# Antibody Fv mutations against a Parcubacteria group HMA domain-containing protein

Target sequence: MRSAGWRKRKYSSSLQSNMQVPDPKNFMSLIKFKIEGFHCEACVKVAKMKLGKLTDVSELEINSDGKGKIVSAREIGISEINQALLETGYKAELS

Starting Fv, numbered sequentially along each chain: VH: EVQLVESGGGLVKPGGSLKLSCAASGFTLLHYKMSWVRQSPEKRLEWVAEVKAFDGEKYYPDTLTGRFTISRDNAKNTLYLEMTSLRSEDTAMYYCASRNVLEWYWGQGTLVTVSA VL: DIVMTQSPSSLAVSVGEKVTMSCRSSQSLFDEDDFTDKLAWFQQKPGQSPKMLIYWADILASGVPDRFTGSGSGTDFTLTISSVQAEDLAVYYCKQLSPPGTFGGGTKLEIK

Backbone model:
Amino acid sequence: MRSAGWRKRKYSSSLQSNMQVPDPKNFMSLIKFKIEGFHCEACVKVAKMKLGKLTDVSELEINSDGKGKIVSAREIGISEINQALLETGYKAELS
Amino acid sequence: EVQLVESGGGLVKPGGSLKLSCAASGFTLLHYKMSWVRQSPEKRLEWVAEVKAFDGEKYYPDTLTGRFTISRDNAKNTLYLEMTSLRSEDTAMYYCASRNVLEWYWGQGTLVTVSA
Amino acid sequence: DIVMTQSPSSLAVSVGEKVTMSCRSSQSLFDEDDFTDKLAWFQQKPGQSPKMLIYWADILASGVPDRFTGSGSGTDFTLTISSVQAEDLAVYYCKQLSPPGTFGGGTKLEIK
């Protein structure tokens, strides 16, 4: 979906595939999960605040249906996600 | 501590070029979304370029298409803004900014003056 | 194209007074996918760079005093300072968080 006034402009010199093995310092990790226990609109904000405090997180998505994604500079596993959510009563599982 | 230090601003004539630098310390620049934001003498704030964490996708407002290029050097932990065909309306304080999910950091800015 | 309109353009108050300022967007900033309003407030003190105060309309950024409160949803948003302090002298900007990331024109707060 395109929003007005914004245009994505890819760097044109990369017309070919840019599949590169990351440098260890450039490590990127992705984990997808599902959070159970959501019953209100505020639940998403609370979960985003708790998970957003995890170190080395560059991108965090949590939808109203509990589907989540973390992009990070280190491996973040489901146990660490659940530890961050402990006070909320929400529980996450791999999806 | 997190710091962003801009440099490379100065006086340049219309039609000229400048390359701004933003040296990052206290964090790895590649891991964050990085932006350039400028502030005109009238105090209007305008986002002018952005690069995503990791994959490096670059975004620009349509009004600046083709004149400004954002780039980064991960080995030097430094962000750049290459500006060409400068006009008087490009006169502004140029800030480097980084953001993660919950936090935004800004440098102190570097002044660019475009004048005959 | 989303236009961000702030009012008033300036105001002056005494220390201890309550201040309210407004930000309106030409389109709703509420995102149904994650139930958040994509609106932030920034403070710029004289001679300094901007600093984020509030994100997602009403969430206080780290280290920001709780006298600052964000409210509103959709197209109408409010920043409130419950008891103004001398160090609150600044220009306050609202900003759309989604691309294109448009800023409002600012509200200048002066201390009498």
């Amino acid at each position: 979906m395109r929003s007005a006034g914004w245009r994505k402009r890819k760097y044109s010199s990369s017309l070919q595939s840019n599949m590169q093995v990351p440098d260890p310092k450039n490590f990127m990790s992705l984990i997808k999960f599902k959070i159970e226990g959501f019953h209100c609109e505020a639940c998403v904000k609370v979960a985003k605040m708790k998970l957003g405090k995890l170190t080395d997180v560059s991108e965090l998505e949590i939808n109203s249906d509990g589907k989540g994604k973390i992009v990070s500079a280190r491996e973040i596993g489901i146990s660490e996600i659940n530890q961050a959510l402990l006070e909320t009563g929400y529980k996450a599982e791999l999806s | 501590e997190v710091q962003l230090v801009e440099s490379g601003g100065g006086l340049v004539k219309p039609g000229g070029s400048l390359k701004l630098s933003c040296a990052a310390s206290g964090f790895t620049l590649l891991h964050y979304k990085m932006s350039w934001v400028r502030q005109s003498p009238e105090k209007r704030l305008e986002w002018v370029a952005e690069v995503k964490a990791f994959d490096g996708e670059k975004y620009y407002p349509d009004t600046l298409t083709g004149r400004f290029t954002i780039s980064r050097d991960n080995a030097k932990n430094t962000l750049y803004l290459e500006m060409t065909s400068l006009r008087s309306e490009d006169t502004a304080m140029y800030y480097c900014a980084s953001r993660n999910v919950l936090e935004w950091y800004w440098g102190q800015g570097t002044l660019v003056t475009v004048s005959a | 194209d989303i236009v961000m309109t702030q009012s008033p353009s300036s105001l002056a108050v005494s220390v201890g007074e309550k201040v309210t300022m407004s930000c309106r967007s030409s389109q709703s900033l509420f995102d149904e996918d994650d139930f958040t309003d994509k609106l932030a407030w920034f403070q710029q003190k004289p001679g300094q760079s901007p600093k984020m105060l509030i994100y997602w309309a009403d969430i206080l950024a780290s280290g920001v005093p709780d006298r600052f409160t964000g409210s509103g949803s959709g197209t109408d948003f409010t920043l409130t300072i419950s008891s103004v302090q001398a160090e609150d002298l600044a220009v306050y900007y609202c900003k759309q968080l989604s691309p294109p990331g448009t800023f409002g024109g600012g509200t200048k707060l002066e201390i009498k």

All structures are modeled, so every effect on binding is a prediction rather than a measurement.

## Trial 1: heavy Leu102Trp, light Phe35Gly

Heavy Leu102 in CDR-H3 rests against target Met49, Gly52 and Lys53, and light Phe35 in CDR-L1 against target Glu41 and Ser64. The sequence containing both mutations is predicted to bind far more loosely, and the starting Fv remains the working design. No reliable complex emerges. Tryptophan may crowd the target helix, or glycine may remove needed packing and loosen its loop.

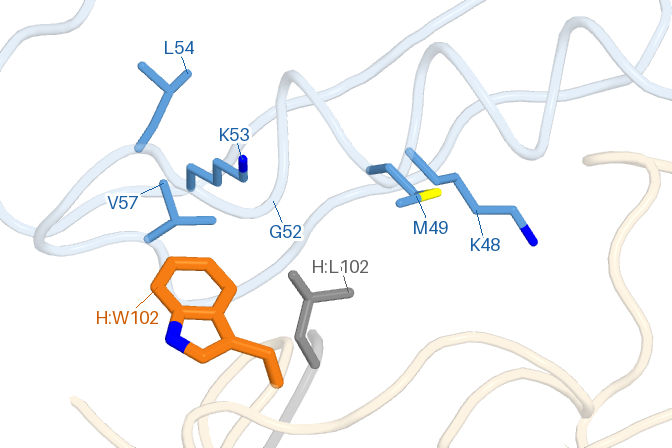
Heavy Leu102Trp near target Met49, Gly52 and Lys53, with the old side chain gray, the new one orange and target residues blue. Dashes in these pictures mark polar contacts in a single prediction; the description keeps to bonds found in a majority of the models.

## Trial 2: light Pro100Gln, light Gly101Val

In CDR-L3, Pro100 lies against target Trp6, which Gly101 only grazes. With these mutations, predicted binding comes out about equal to the working design's, and neither is kept. Both new side chains meet Trp6, suggesting that proline is not essential for covering its ring.

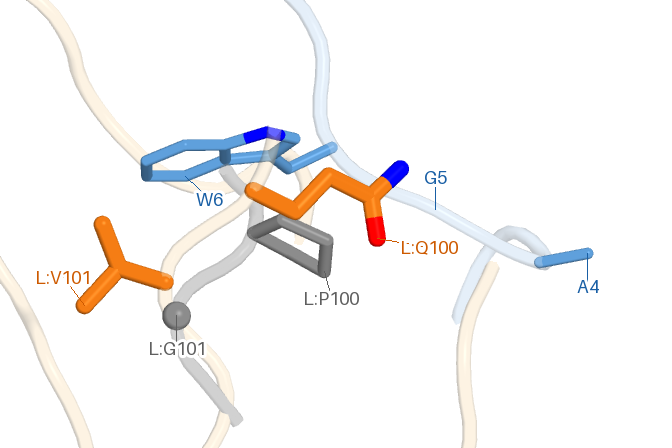
Light Pro100Gln and Gly101Val with target Ala4, Gly5 and Trp6.

## Trial 3: heavy Leu30Asn, heavy Phe54Glu

Leu30 in CDR-H1 touches target Asn26, while Phe54 in CDR-H2 covers target Met28, Ser58, Val71 and Ala73. Modeling suggests essentially unchanged binding, so the working design stands. Asn30 hydrogen-bonds to Asn26, and Glu54 retains only Met28 and Val71. As the binder repositions, heavy His31 trades its hydrogen bond to target Lys25 for one to target Asp56, whose backbone also bonds to heavy Tyr32. These polar gains may offset the lost aromatic packing.

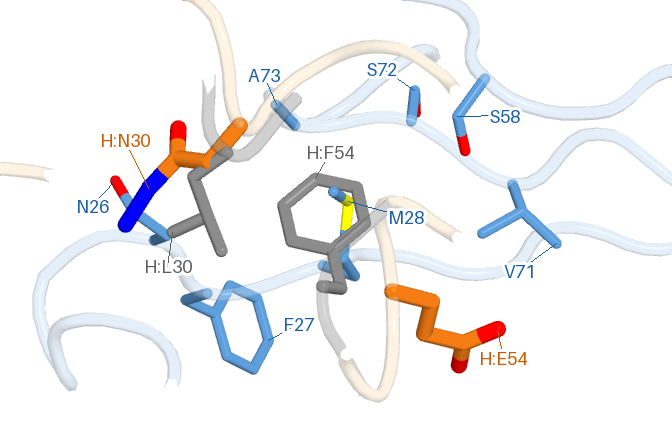
Heavy Phe54Glu and Leu30Asn with target Asn26, Met28, Ser58, Val71 and Ala73.

## Trial 4: light Thr36Ile, light Ile59Val

Thr36 in CDR-L1 contacts target Lys45, and Ile59 in CDR-L2 contacts target Met49. The predicted result is an improvement, and both mutations enter the working design. Ile36 reaches target Lys48 as well as Lys45, while Val59 keeps Met49. Lysine's long hydrocarbon stem plausibly suits a nonpolar neighbor, although the two mutations are not tested separately.

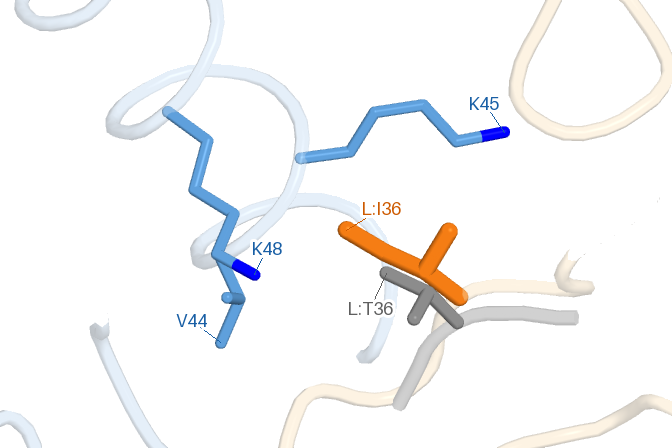
Light Thr36Ile with target Val44, Lys45 and Lys48.

## Trial 5: heavy Leu102Ile, light Ser98Thr

Heavy Leu102 now sits against target Gly52 and Lys53, and light Ser98 in CDR-L3 has no lasting target contact. This variant is expected to bind on par with the working design and is set aside. Ile102 keeps the same partners and Thr98 finds none, as befits conservative substitutions.

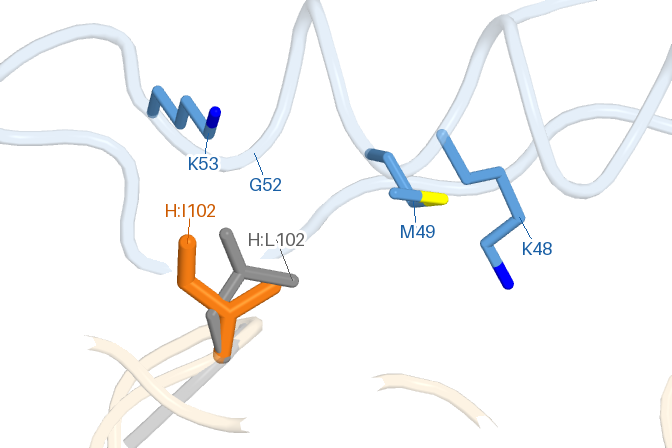
Heavy Leu102Ile with target Met49, Gly52 and Lys53.

## Trial 6: heavy Tyr32Val, light Gly101Asp

Heavy Tyr32 in CDR-H1 brushes target Asp56 and Val57, and light Gly101 brushes target Trp6. The mutated sequence is predicted to bind about as tightly as the working design, which is retained. Neither replacement holds a target contact, so the original glancing contacts probably contribute little.

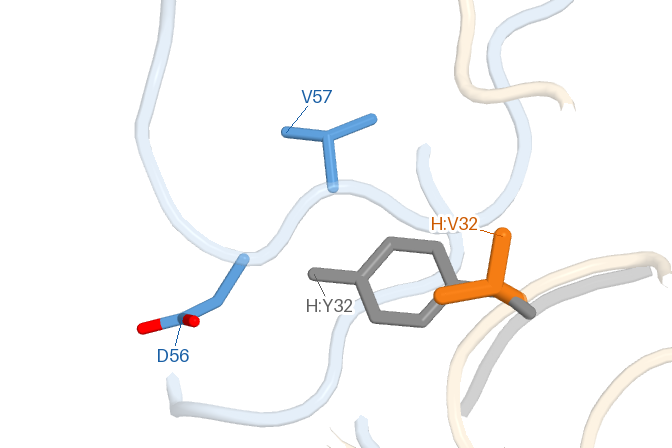
Heavy Tyr32Val with target Asp56 and Val57.

## Trial 7: light Glu32Ala, light Pro99Tyr

Glu32 in CDR-L1 just reaches target Ser64, and Pro99 in CDR-L3 just reaches target Ser3. With both replaced, computed binding comes out roughly level, and the working design is unchanged. Ala32 still skims Ser64 and Tyr99 settles against target Ala4, but heavy Phe68 loses its backbone hydrogen bond to target Arg9. The gain and loss may cancel.

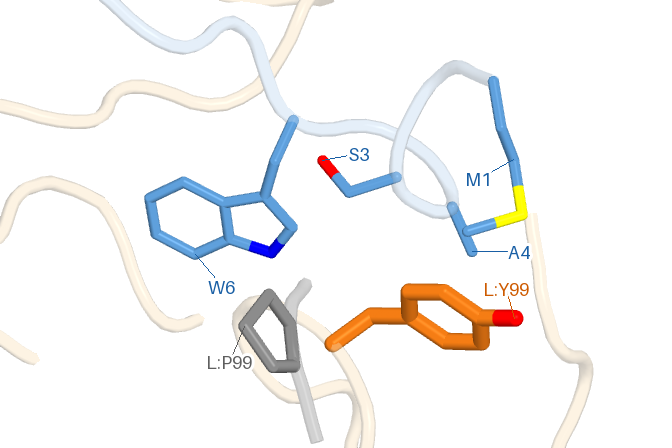
Light Pro99Tyr with target Ser3, Ala4 and Trp6.

## Trial 8: heavy His31Arg, light Phe35Gly

Heavy His31 touches target Ala73 and bonds through its backbone to target Ser58. Light Phe35 lies against target Glu41 and Ser64. Modeling suggests much poorer binding, and the pair is discarded. Again no dependable complex forms. Phe35Gly, shared with trial 1, is the likeliest cause, though the longer, charged Arg31 could also interfere.

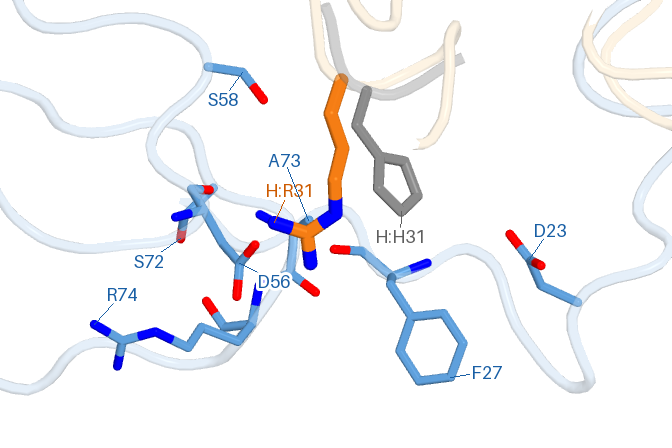
Heavy His31Arg, laid onto the earlier design's pose, with target Asp56, Ser58 and Ala73.

## Trial 9: heavy Leu30Met, light Ile36Leu

Heavy Leu30 has no persistent contact in the working design, while light Ile36 spans target Lys45 and Lys48. The predicted result is an improvement, and both mutations are carried forward. Met30 reaches target Asn26 and Leu36 keeps both lysines. The binder moves, giving up backbone hydrogen bonds from heavy Phe68 to target Arg9 and from light Trp56 to Lys45. Better packing by either new side chain may outweigh those losses.

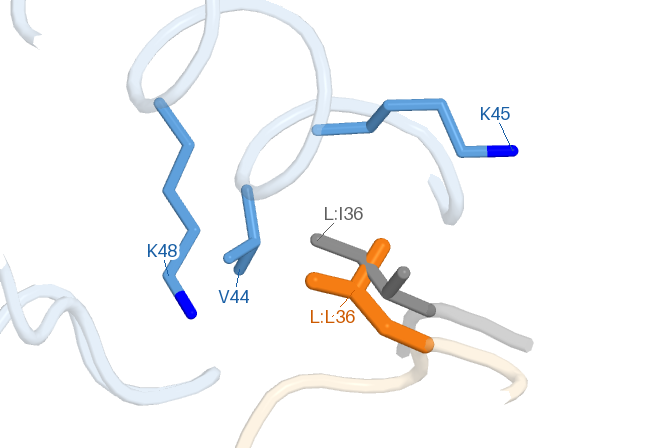
Light Ile36Leu with target Val44, Lys45 and Lys48.

## Trial 10: heavy Thr28Asn, heavy Phe54Leu

Thr28 in CDR-H1 grazes target Lys25, and Phe54 covers target Met28, Ser58, Val71 and Ala73. This variant is expected to bind more weakly than the working design and is dropped. In an altered pose, Asn28 grazes target Asn26 and Leu54 holds only Met28. Leucine, although hydrophobic, apparently cannot span the patch as the flat ring does.

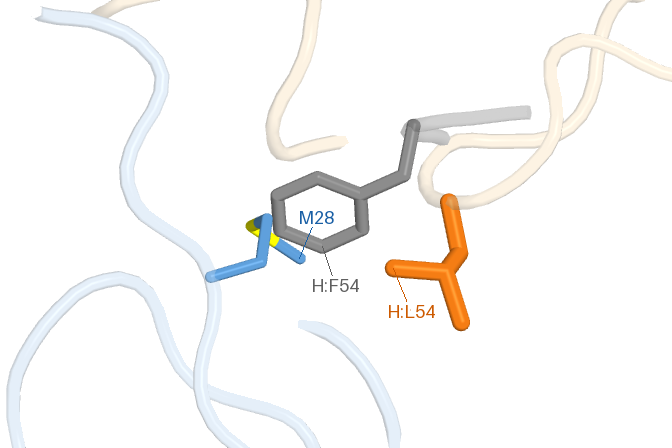
Heavy Phe54Leu with target Met28, the old binder laid onto the new pose.

## Trial 11: heavy Phe54Leu, heavy Leu102Gln

Phe54 again starts on the patch around target Met28, and Leu102 against target Gly52 and Lys53. The sequence containing both mutations is predicted to bind more loosely and is not adopted. The binder shifts, and Leu54 once more retains only Met28. Gln102 leaves Lys53 but hydrogen-bonds to the backbone of target Met49, and light Lys38 moves away from the like-charged target Lys48. These apparent gains do not rescue the pair, adding to the suspicion on Phe54Leu.

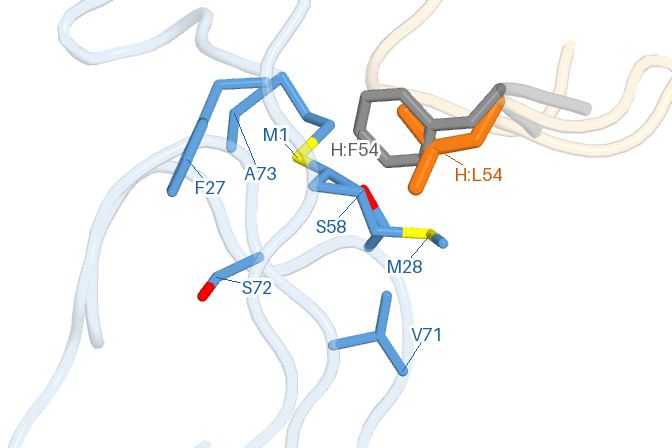
Heavy Phe54Leu with target Met28, Ser58, Val71 and Ala73.

## Trial 12: light Asp33Asn, light Leu36Met

Asp33 in CDR-L1 hydrogen-bonds through its backbone to target Ser64, and Leu36 lies along target Lys45 and Lys48. With these mutations, predicted binding comes out about equal, and the working design stays. Both positions keep their contacts as the binder resettles and heavy Phe54 picks up target Ser72. Backbone bonding plausibly needs no charge at position 33, and methionine offers a nonpolar surface much like leucine's.

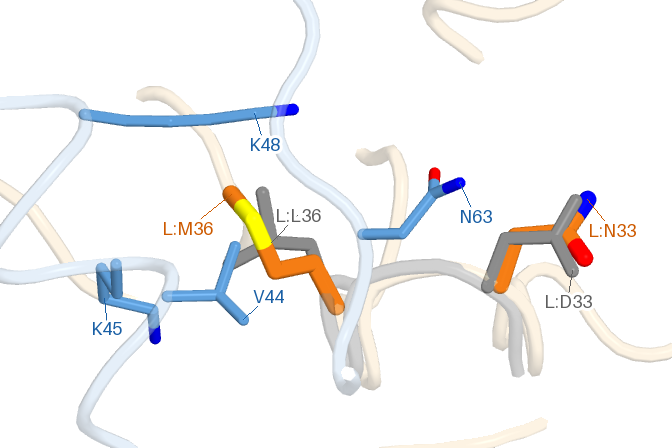
Light Leu36Met and Asp33Asn with target Lys45, Lys48 and Asn63, the old binder laid onto the new pose.

## Trial 13: heavy Tyr32Trp, heavy Phe54Arg

Tyr32 skims target Asp56, Val57 and Ser58, while Phe54 occupies the patch around target Met28. Modeling suggests poorer binding, so neither mutation is kept. The binder reorients, with Trp32 only brushing Val57. Arg54 keeps target Met28 and Val71 and forms a salt bridge with target Glu59, but loses Ser58 and Ala73. An exposed ion pair may be poor compensation for the ring's packing.

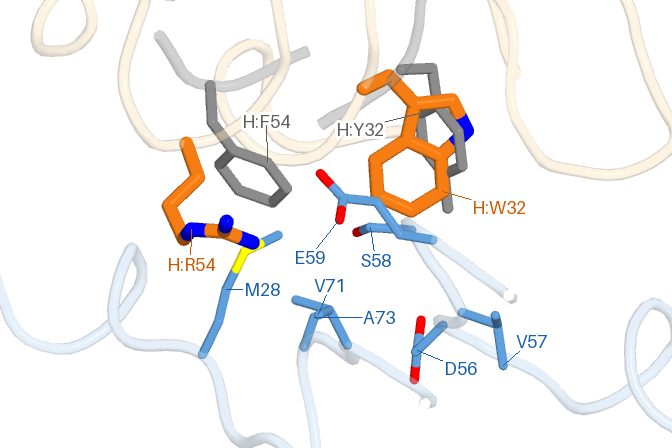
Heavy Phe54Arg and Tyr32Trp with target Met28, Val57, Glu59 and Val71.

## Trial 14: heavy Ala53Glu, light Leu36Ile

Heavy Ala53 in CDR-H2 lightly touches target Ser58, and light Leu36 contacts target Lys45 and Lys48. The predicted result is a setback, leaving the working design in place. Ile36 keeps both lysines, but in the displaced pose Glu53 sits close to target Glu59. Charge repulsion is a likely cause, although reversing Ile36Leu may contribute.

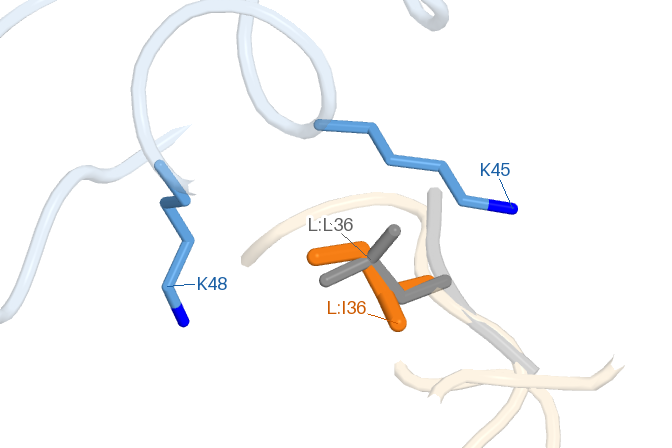
Light Leu36Ile with target Lys45 and Lys48, the old binder laid onto the new pose.

## Trial 15: heavy Thr28Asn, heavy Asn100Arg

Thr28 has only a glancing contact with target Lys25, as does Asn100 in CDR-H3 with target Val57. This variant is expected to bind more strongly than the working design, and both mutations are adopted. Asn28 brushes target Asn26 and Arg100 has no stable partner on the target, so the contacts do not explain the gain.

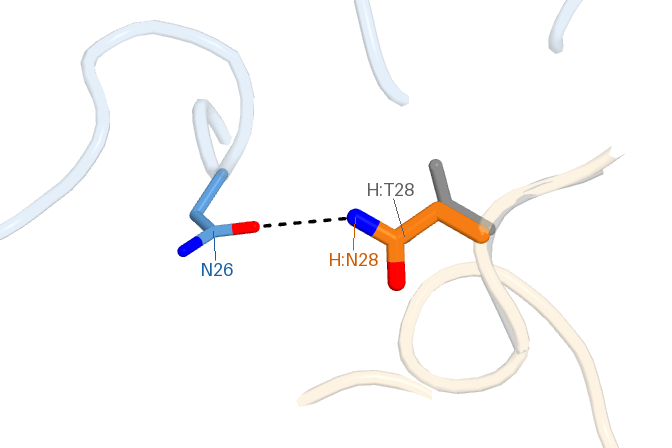
Heavy Thr28Asn with target Asn26, the old binder laid onto the new pose.

## Final design

The best design is that of trial 15: VH: EVQLVESGGGLVKPGGSLKLSCAASGFNLMHYKMSWVRQSPEKRLEWVAEVKAFDGEKYYPDTLTGRFTISRDNAKNTLYLEMTSLRSEDTAMYYCASRRVLEWYWGQGTLVTVSA VL: DIVMTQSPSSLAVSVGEKVTMSCRSSQSLFDEDDFLDKLAWFQQKPGQSPKMLIYWADVLASGVPDRFTGSGSGTDFTLTISSVQAEDLAVYYCKQLSPPGTFGGGTKLEIK

It carries heavy Thr28Asn, Leu30Met and Asn100Arg with light Thr36Leu and Ile59Val. It is predicted to bind far better than the starting Fv, with moderate confidence in the modeled interface.

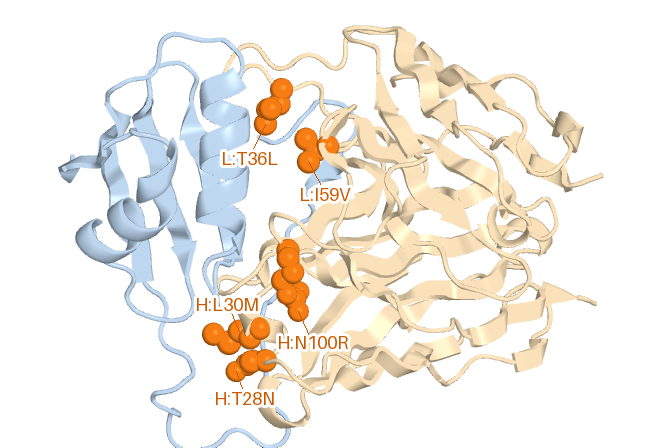
The final complex, with the target pale blue, the binder pale orange and side chains that differ from the start as orange spheres.

## What the predictions favor

Because every trial pairs two mutations, individual preferences remain inferences. Along the target helix, the predictions favor leucine or methionine at light 36 against Lys45 and Lys48, valine at light 59 against Met49, and leucine or isoleucine at heavy 102 against Gly52 and Lys53. Light Asp34 and Asp58, never varied, form salt bridges with target Lys48 and Lys45, respectively.

Phenylalanine is favored at light 35, beside target Glu41 and Ser64, and at heavy 54, over target Met28, Val71 and Ala73, although glutamate at 54 is tolerated together with heavy Asn30. Methionine suits heavy 30 beside target Asn26. Near the target's N-terminus, heavy Trp47 and Tyr59 cover Trp6, and heavy Glu57 and Asp62 pair with basic residues. These are untested, whereas nearby light 99 to 101 accept varied side chains.

The predictions disfavor glycine at light 35, leucine or arginine at heavy 54, and glutamate at heavy 53 near target Glu59. Heavy Trp102 and Arg31 remain suspect, but appear only alongside light Phe35Gly.